# Reshaping a minibinder against a bacterial glycosyltransferase

The target was a bacterial glycosyltransferase, or possibly one domain of it: MLKLMFSVLISVYYNESISYFKKSLDSILYQTLLPAEVVLVKDGILTDDLNCIVKEYSQKYPILKV

The starting design was a 93-residue minibinder: MSLEEFLNELVRRYPSIKSIKSRVEIIGGYKIIILNVEHDDISAKEWREIIRKTIEYFERALEGKGAEKITVRINFRGPGPPMEVVIEIEPNQ

Backbone model:
Amino acid sequence: MLKLMFSVLISVYYNESISYFKKSLDSILYQTLLPAEVVLVKDGILTDDLNCIVKEYSQKYPILKV
Amino acid sequence: MSLEEFLNELVRRYPSIKSIKSRVEIIGGYKIIILNVEHDDISAKEWREIIRKTIEYFERALEGKGAEKITVRINFRGPGPPMEVVIEIEPNQ
Repeated sequence: MLKLMFSVLISVYYNESISYFKKSLDSILYQTLLPAEVVLVKDGILTDDLNCIVKEYSQKYPILKV
Repeated sequence: MSLEEFLNELVRRYPSIKSIKSRVEIIGGYKIIILNVEHDDISAKEWREIIRKTIEYFERALEGKGAEKITVRINFRGPGPPMEVVIEIEPNQ
């Protein structure tokens, strides 16, 4: 049998669409085939709204590393 | 099914995909397959299906082929944040 692992790197910058950002996070995190790791990179200083989303998702999903 | 045929099928099946370009690199003795996916507004369902189908393709293509480890890197470029999916497939030894 083959051993399979996959991980996801996602980046976000201050002008990222809230709706697209949540959509991307949900598509990665809300599924039956979960990655071994999700790494989120903040590309610069984010708005309060984007930081709130990052905090919310990282608290809910331990595999999401910031 | 060849990698090229598989990628062409993805483009036909998922209208959100504009193009997929692939290349192969060998680093440190193992193979890295790089897929650059340009897309429009891709749905969560489409994104997950593309990843699942890619995993299934490479699992099937490597079944019974010995101890070669491969890495597949999928770069999603389109609306929203850039994403890179890294898939590592190893023989179960």

The site comprised the target's N-terminal tail (M1–L4), the following strand (M5–V12) and a helix (Y20–I28). The binder's fourth strand paired with the target strand through backbone hydrogen bonds, while its second helix ran from target S27 toward L4. Binder P81 nestled among target I10, E16, F21 and S24, and binder D41 formed a salt bridge with target K23.

All structures and binding outcomes here were computed, and none was measured.

## 1. E4R, A44K, R48H and E90P

The mutant combining E4R, A44K, R48H and E90P was predicted to far outperform the starting design. On the second helix, K44 still touched target S27, while H48 kept the contact with target Q31 and added a hydrogen bond to the S27 backbone. Binder I51 also gained target F6. P90, a loop proline with no backbone NH, lost the hydrogen bond to target K3, and position 4 made no steady contact. No single mutation could be credited, and all four were carried forward.

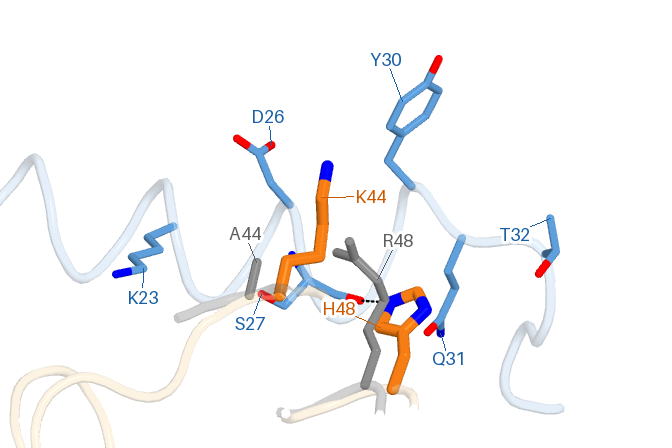
R48H and A44K near target S27 and Q31, with old side chains gray, new ones orange and target residues blue. Dashes in these pictures mark polar contacts in a single prediction; the text counts only contacts that most of the models share.

## 2. E9R

The E9R mutant was a worse predicted binder than the best design so far. Neither residue at this first-helix position touched the target steadily. Binder R52 and I55 lost contact with target L2, and I55 with target F6, for no evident reason.

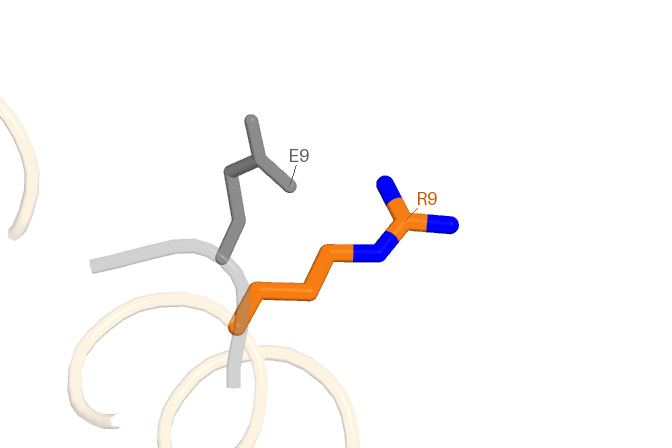
E9R, with no target residue close enough to draw.

## 3. P79K

P79K, placed in the best design so far, shifted predicted binding unfavorably. Both residues rested against target Y20, although binder H48 lost target Q31. Proline's rigidity may have helped hold this loop in shape.

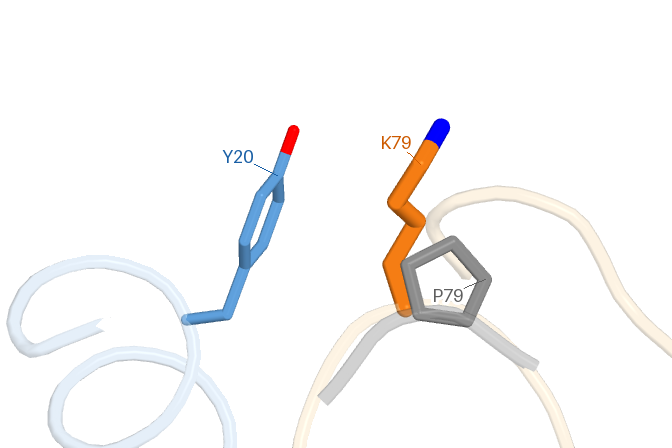
P79K beside target Y20.

## 4. R52Y, E59M, P81Q and P82W

Together, R52Y, E59M, P81Q and P82W appeared highly detrimental to modelled binding. The binder sat differently, and loop residues 81 and 82 lost all steady target contact. On the second helix, Y52 traded target L2 for L33. M59 touched target L4 and F6 but lacked glutamate's hydrogen bonds to the target backbone at K3 and L4. Either end of the interface could have caused the decline.

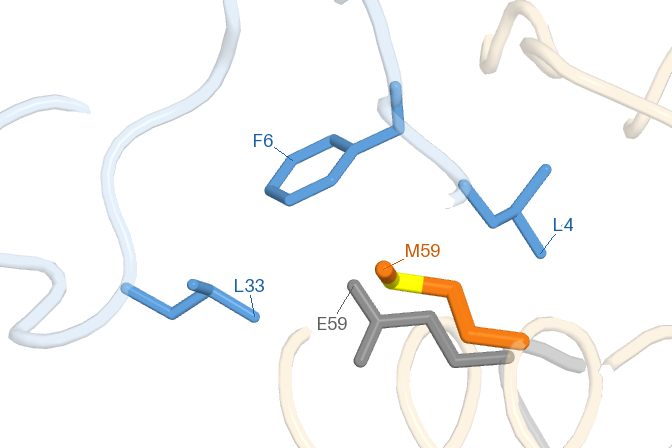
E59M near target L4, F6 and L33, with the old binder laid onto the new pose.

## 5. K44Q and E59K

With K44Q and E59K, the binder was predicted to fall far short of the best design so far. Q44 gained hydrogen bonds to the target backbone at D26 and Y30, but K59 let go of the target's tail. Lysine's side chain cannot accept hydrogen bonds from backbone NH groups, making it the likelier cause, though it was not tested alone.

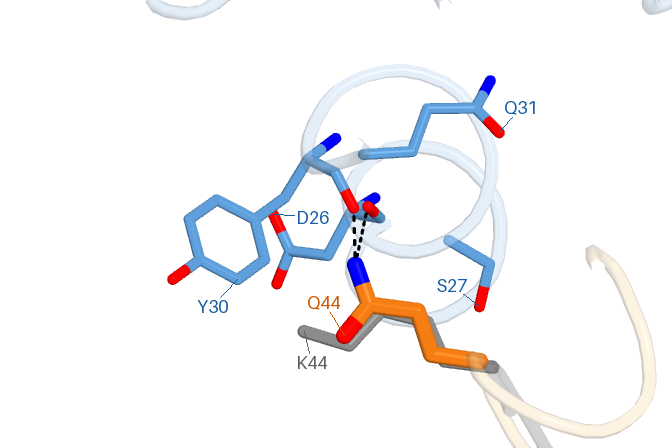
K44Q beside target D26, S27 and Y30.

## 6. I51H, I55R, E56Q and P82V

The mutant carrying I51H, I55R, E56Q and P82V was a far worse predicted binder. It could not be placed reliably, so its contacts were unknown. Previously, both isoleucines had met target F6, and I55 had also covered target L2 and L4. Polar replacements probably suited this hydrophobic patch poorly.

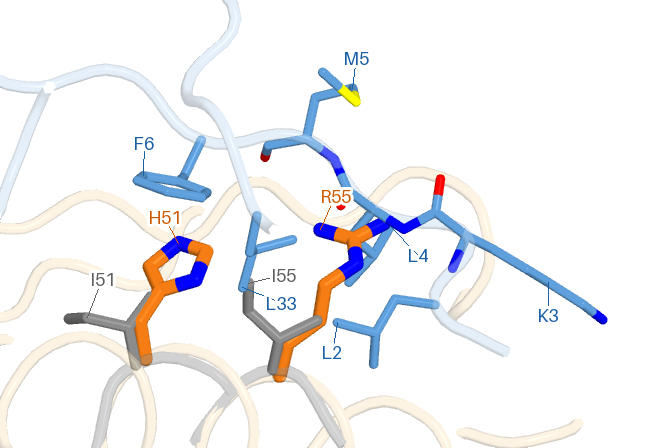
I55R and I51H near target L2, L4 and F6, with the mutant laid onto the earlier pose.

## 7. E59D

Introducing E59D weakened predicted binding. Aspartate kept the charge but only grazed target M1 and L4, losing the hydrogen bonds to the target backbone. Since it is one methylene shorter than glutamate, reach apparently mattered here.

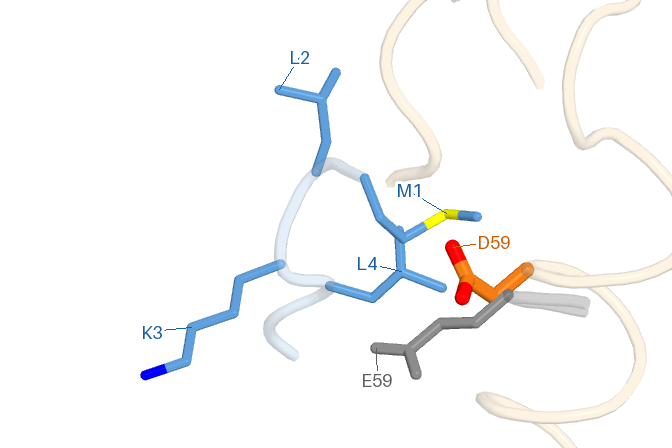
E59D beside target M1 through L4.

## 8. I51M, P81R, I87W and E88Y

I51M, P81R, I87W and E88Y together appeared very damaging to predicted binding. M51 still touched target F6. On the binder strand, W87 moved from target L4 to F6, and Y88 hydrogen-bonded to target M5 and S7. R81, however, lost all of proline's contacts, which may have outweighed those gains.

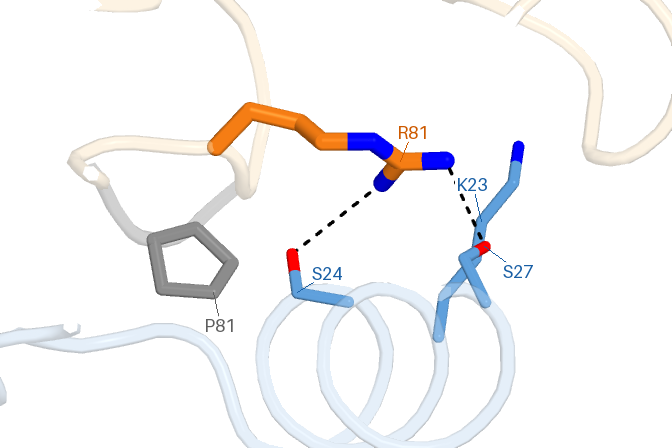
P81R with target K23, S24 and S27, with the old binder laid onto the new pose.

## 9. I87V

The I87V mutant was predicted to underperform the best design so far. The smaller strand residue touched target F6 instead of L4, while binder I55 lost F6 and binder E56 and E59 lost target L2. Removing one methyl group seemingly disturbed the packing of the neighboring helix.

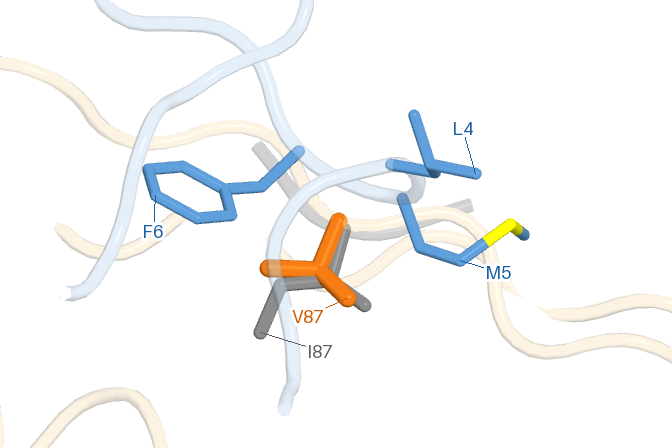
I87V beside target L4, M5 and F6.

## 10. S16A, K44A, H48N and P81R

Combining S16A, K44A, H48N and P81R gave a far worse predicted binder. No trustworthy arrangement of the complex emerged. Binder S16 had made no steady contact, whereas the other three had all touched the target helix, making them likelier contributors.

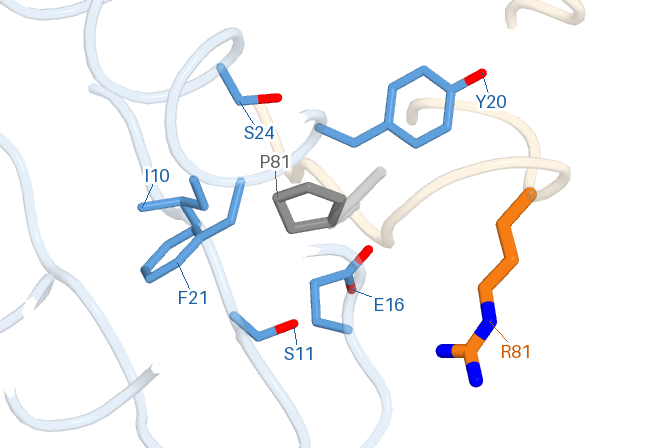
P81R near target I10, E16, F21 and S24, with the mutant laid onto the earlier pose.

## 11. W47R and I89V

W47R and I89V, placed in the best design so far, shifted predicted binding favorably. On the second helix, tryptophan had lain against target S27 and I28, whereas arginine hydrogen-bonded to target S24 and S27. Its guanidinium group plausibly suited these hydroxyls, though the two mutations were not separated. Loop residue V89 kept the contact with target L4, and binder E63 gained a hydrogen bond to the target L2 backbone. Both mutations were carried forward.

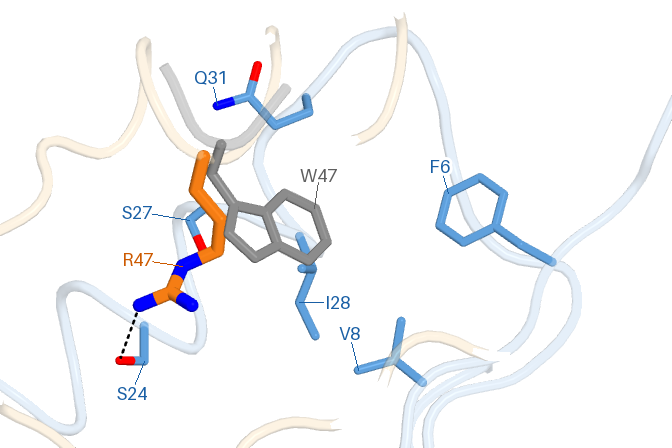
W47R beside target S24, S27 and I28.

## 12. R47E

R47E appeared strongly detrimental to computed binding. Glutamate kept a hydrogen bond to target S27 but not to S24, and binder M83 also lost that serine. Bridging both serines probably called for arginine's length and multiple donors, although the charge reversal may also have mattered.

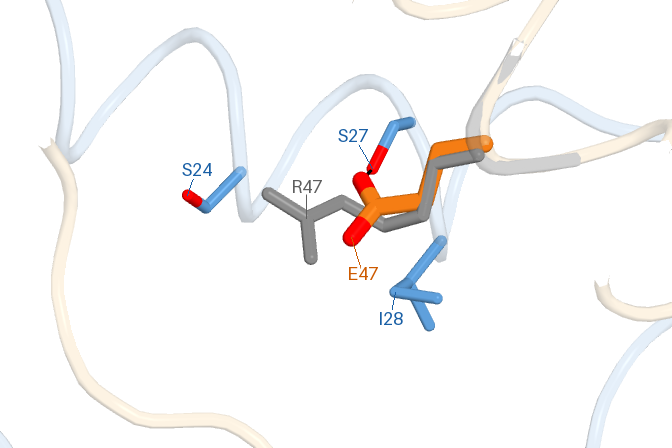
R47E beside target S24, S27 and I28.

## 13. E59K and E63S

With E59K and E63S, the binder was predicted to perform far below the best design so far. Its position on the target was uncertain. Both glutamates had hydrogen-bonded to the target's tail, at L4 and L2 respectively, so the mutations probably removed two neighboring anchors.

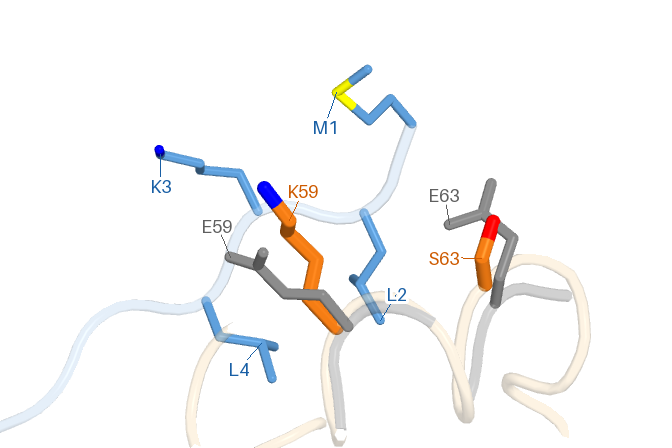
E59K and E63S near target M1 through L4, with the mutant laid onto the earlier pose.

## 14. E59D, P82N, V85K and E88Y

The mutant with E59D, P82N, V85K and E88Y was a much poorer predicted binder. It gave no dependable complex to inspect. E59D had already been unfavorable alone, and V85K put a charge where the binder strand had met target F6, possibly compounding the loss.

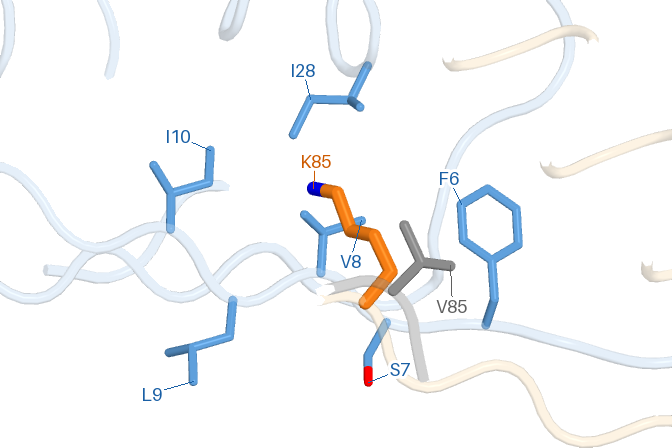
V85K near target F6 and V8, with the mutant laid onto the earlier pose.

## 15. R52W, F58Y, G80W and P81T

Adding R52W, F58Y, G80W and P81T sharply weakened predicted binding. On the second helix, W52 moved from target L33 to F6, and Y58 remained peripheral. In the loop, W80 leaned on target Y20, while T81 hydrogen-bonded to target E16 but lost I10, F21 and S24. Binder D41 lost its salt bridge, and R47 its bond to target S24, suggesting a wider disturbance along the target helix.

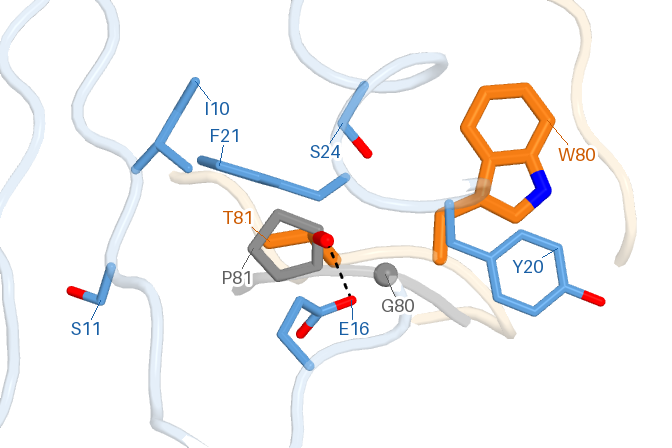
P81T and G80W near target I10, E16, Y20 and F21.

## 16. G66D

G66D appeared beneficial to predicted binding and was kept. Neither residue at this loop position touched the target steadily, so the effect was presumably indirect. Neighboring A67 gained target L2, and binder E88 and P90 engaged target M5, while binder E59 lost L2 and V89 lost target L4. Replacing flexible glycine may have settled the loop.

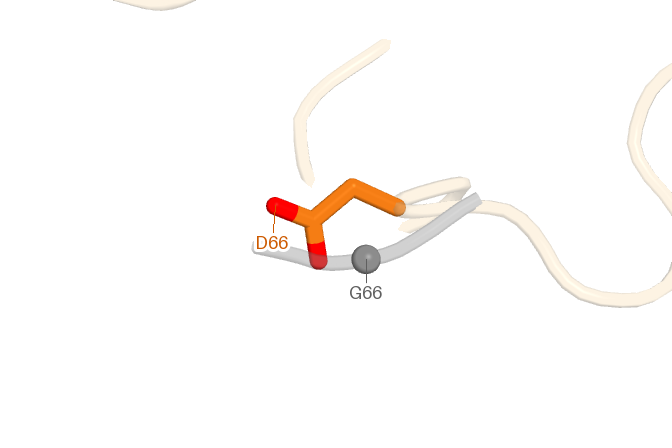
G66D, with no target residue close enough to draw.

## The final design

The best design overall carried E4R, A44K, W47R, R48H, G66D, I89V and E90P, and was predicted to bind far better than the start: MSLREFLNELVRRYPSIKSIKSRVEIIGGYKIIILNVEHDDISKKERHEIIRKTIEYFERALEGKDAEKITVRINFRGPGPPMEVVIEVPPNQ

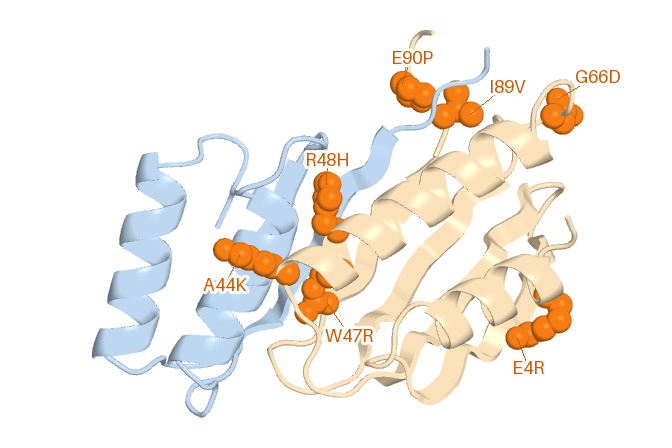
The final complex, with the target pale blue, the binder pale orange and side chains that differ from the start as orange spheres.

## What this target wants

The predictions favored a binder that paired its backbone with the target strand through positions 82, 84, 86 and 88. Beside this pairing, hydrophobic binder residues I51, I55, V85 and I87 covered target L4 and F6, while M83 met target V8, I10 and I28.

Along the target helix, they favored arginine at binder position 47 to span the two serines, and prolines at 79 and 81, though P81 was never changed alone. At the target's tail, they favored glutamate at binder position 59, and probably 63, to reach the backbone.

The changes to avoid were shortening or reversing the charge of E59, placing an acid at 47, trimming I87, replacing either of those prolines and, less certainly, setting polar side chains against target F6.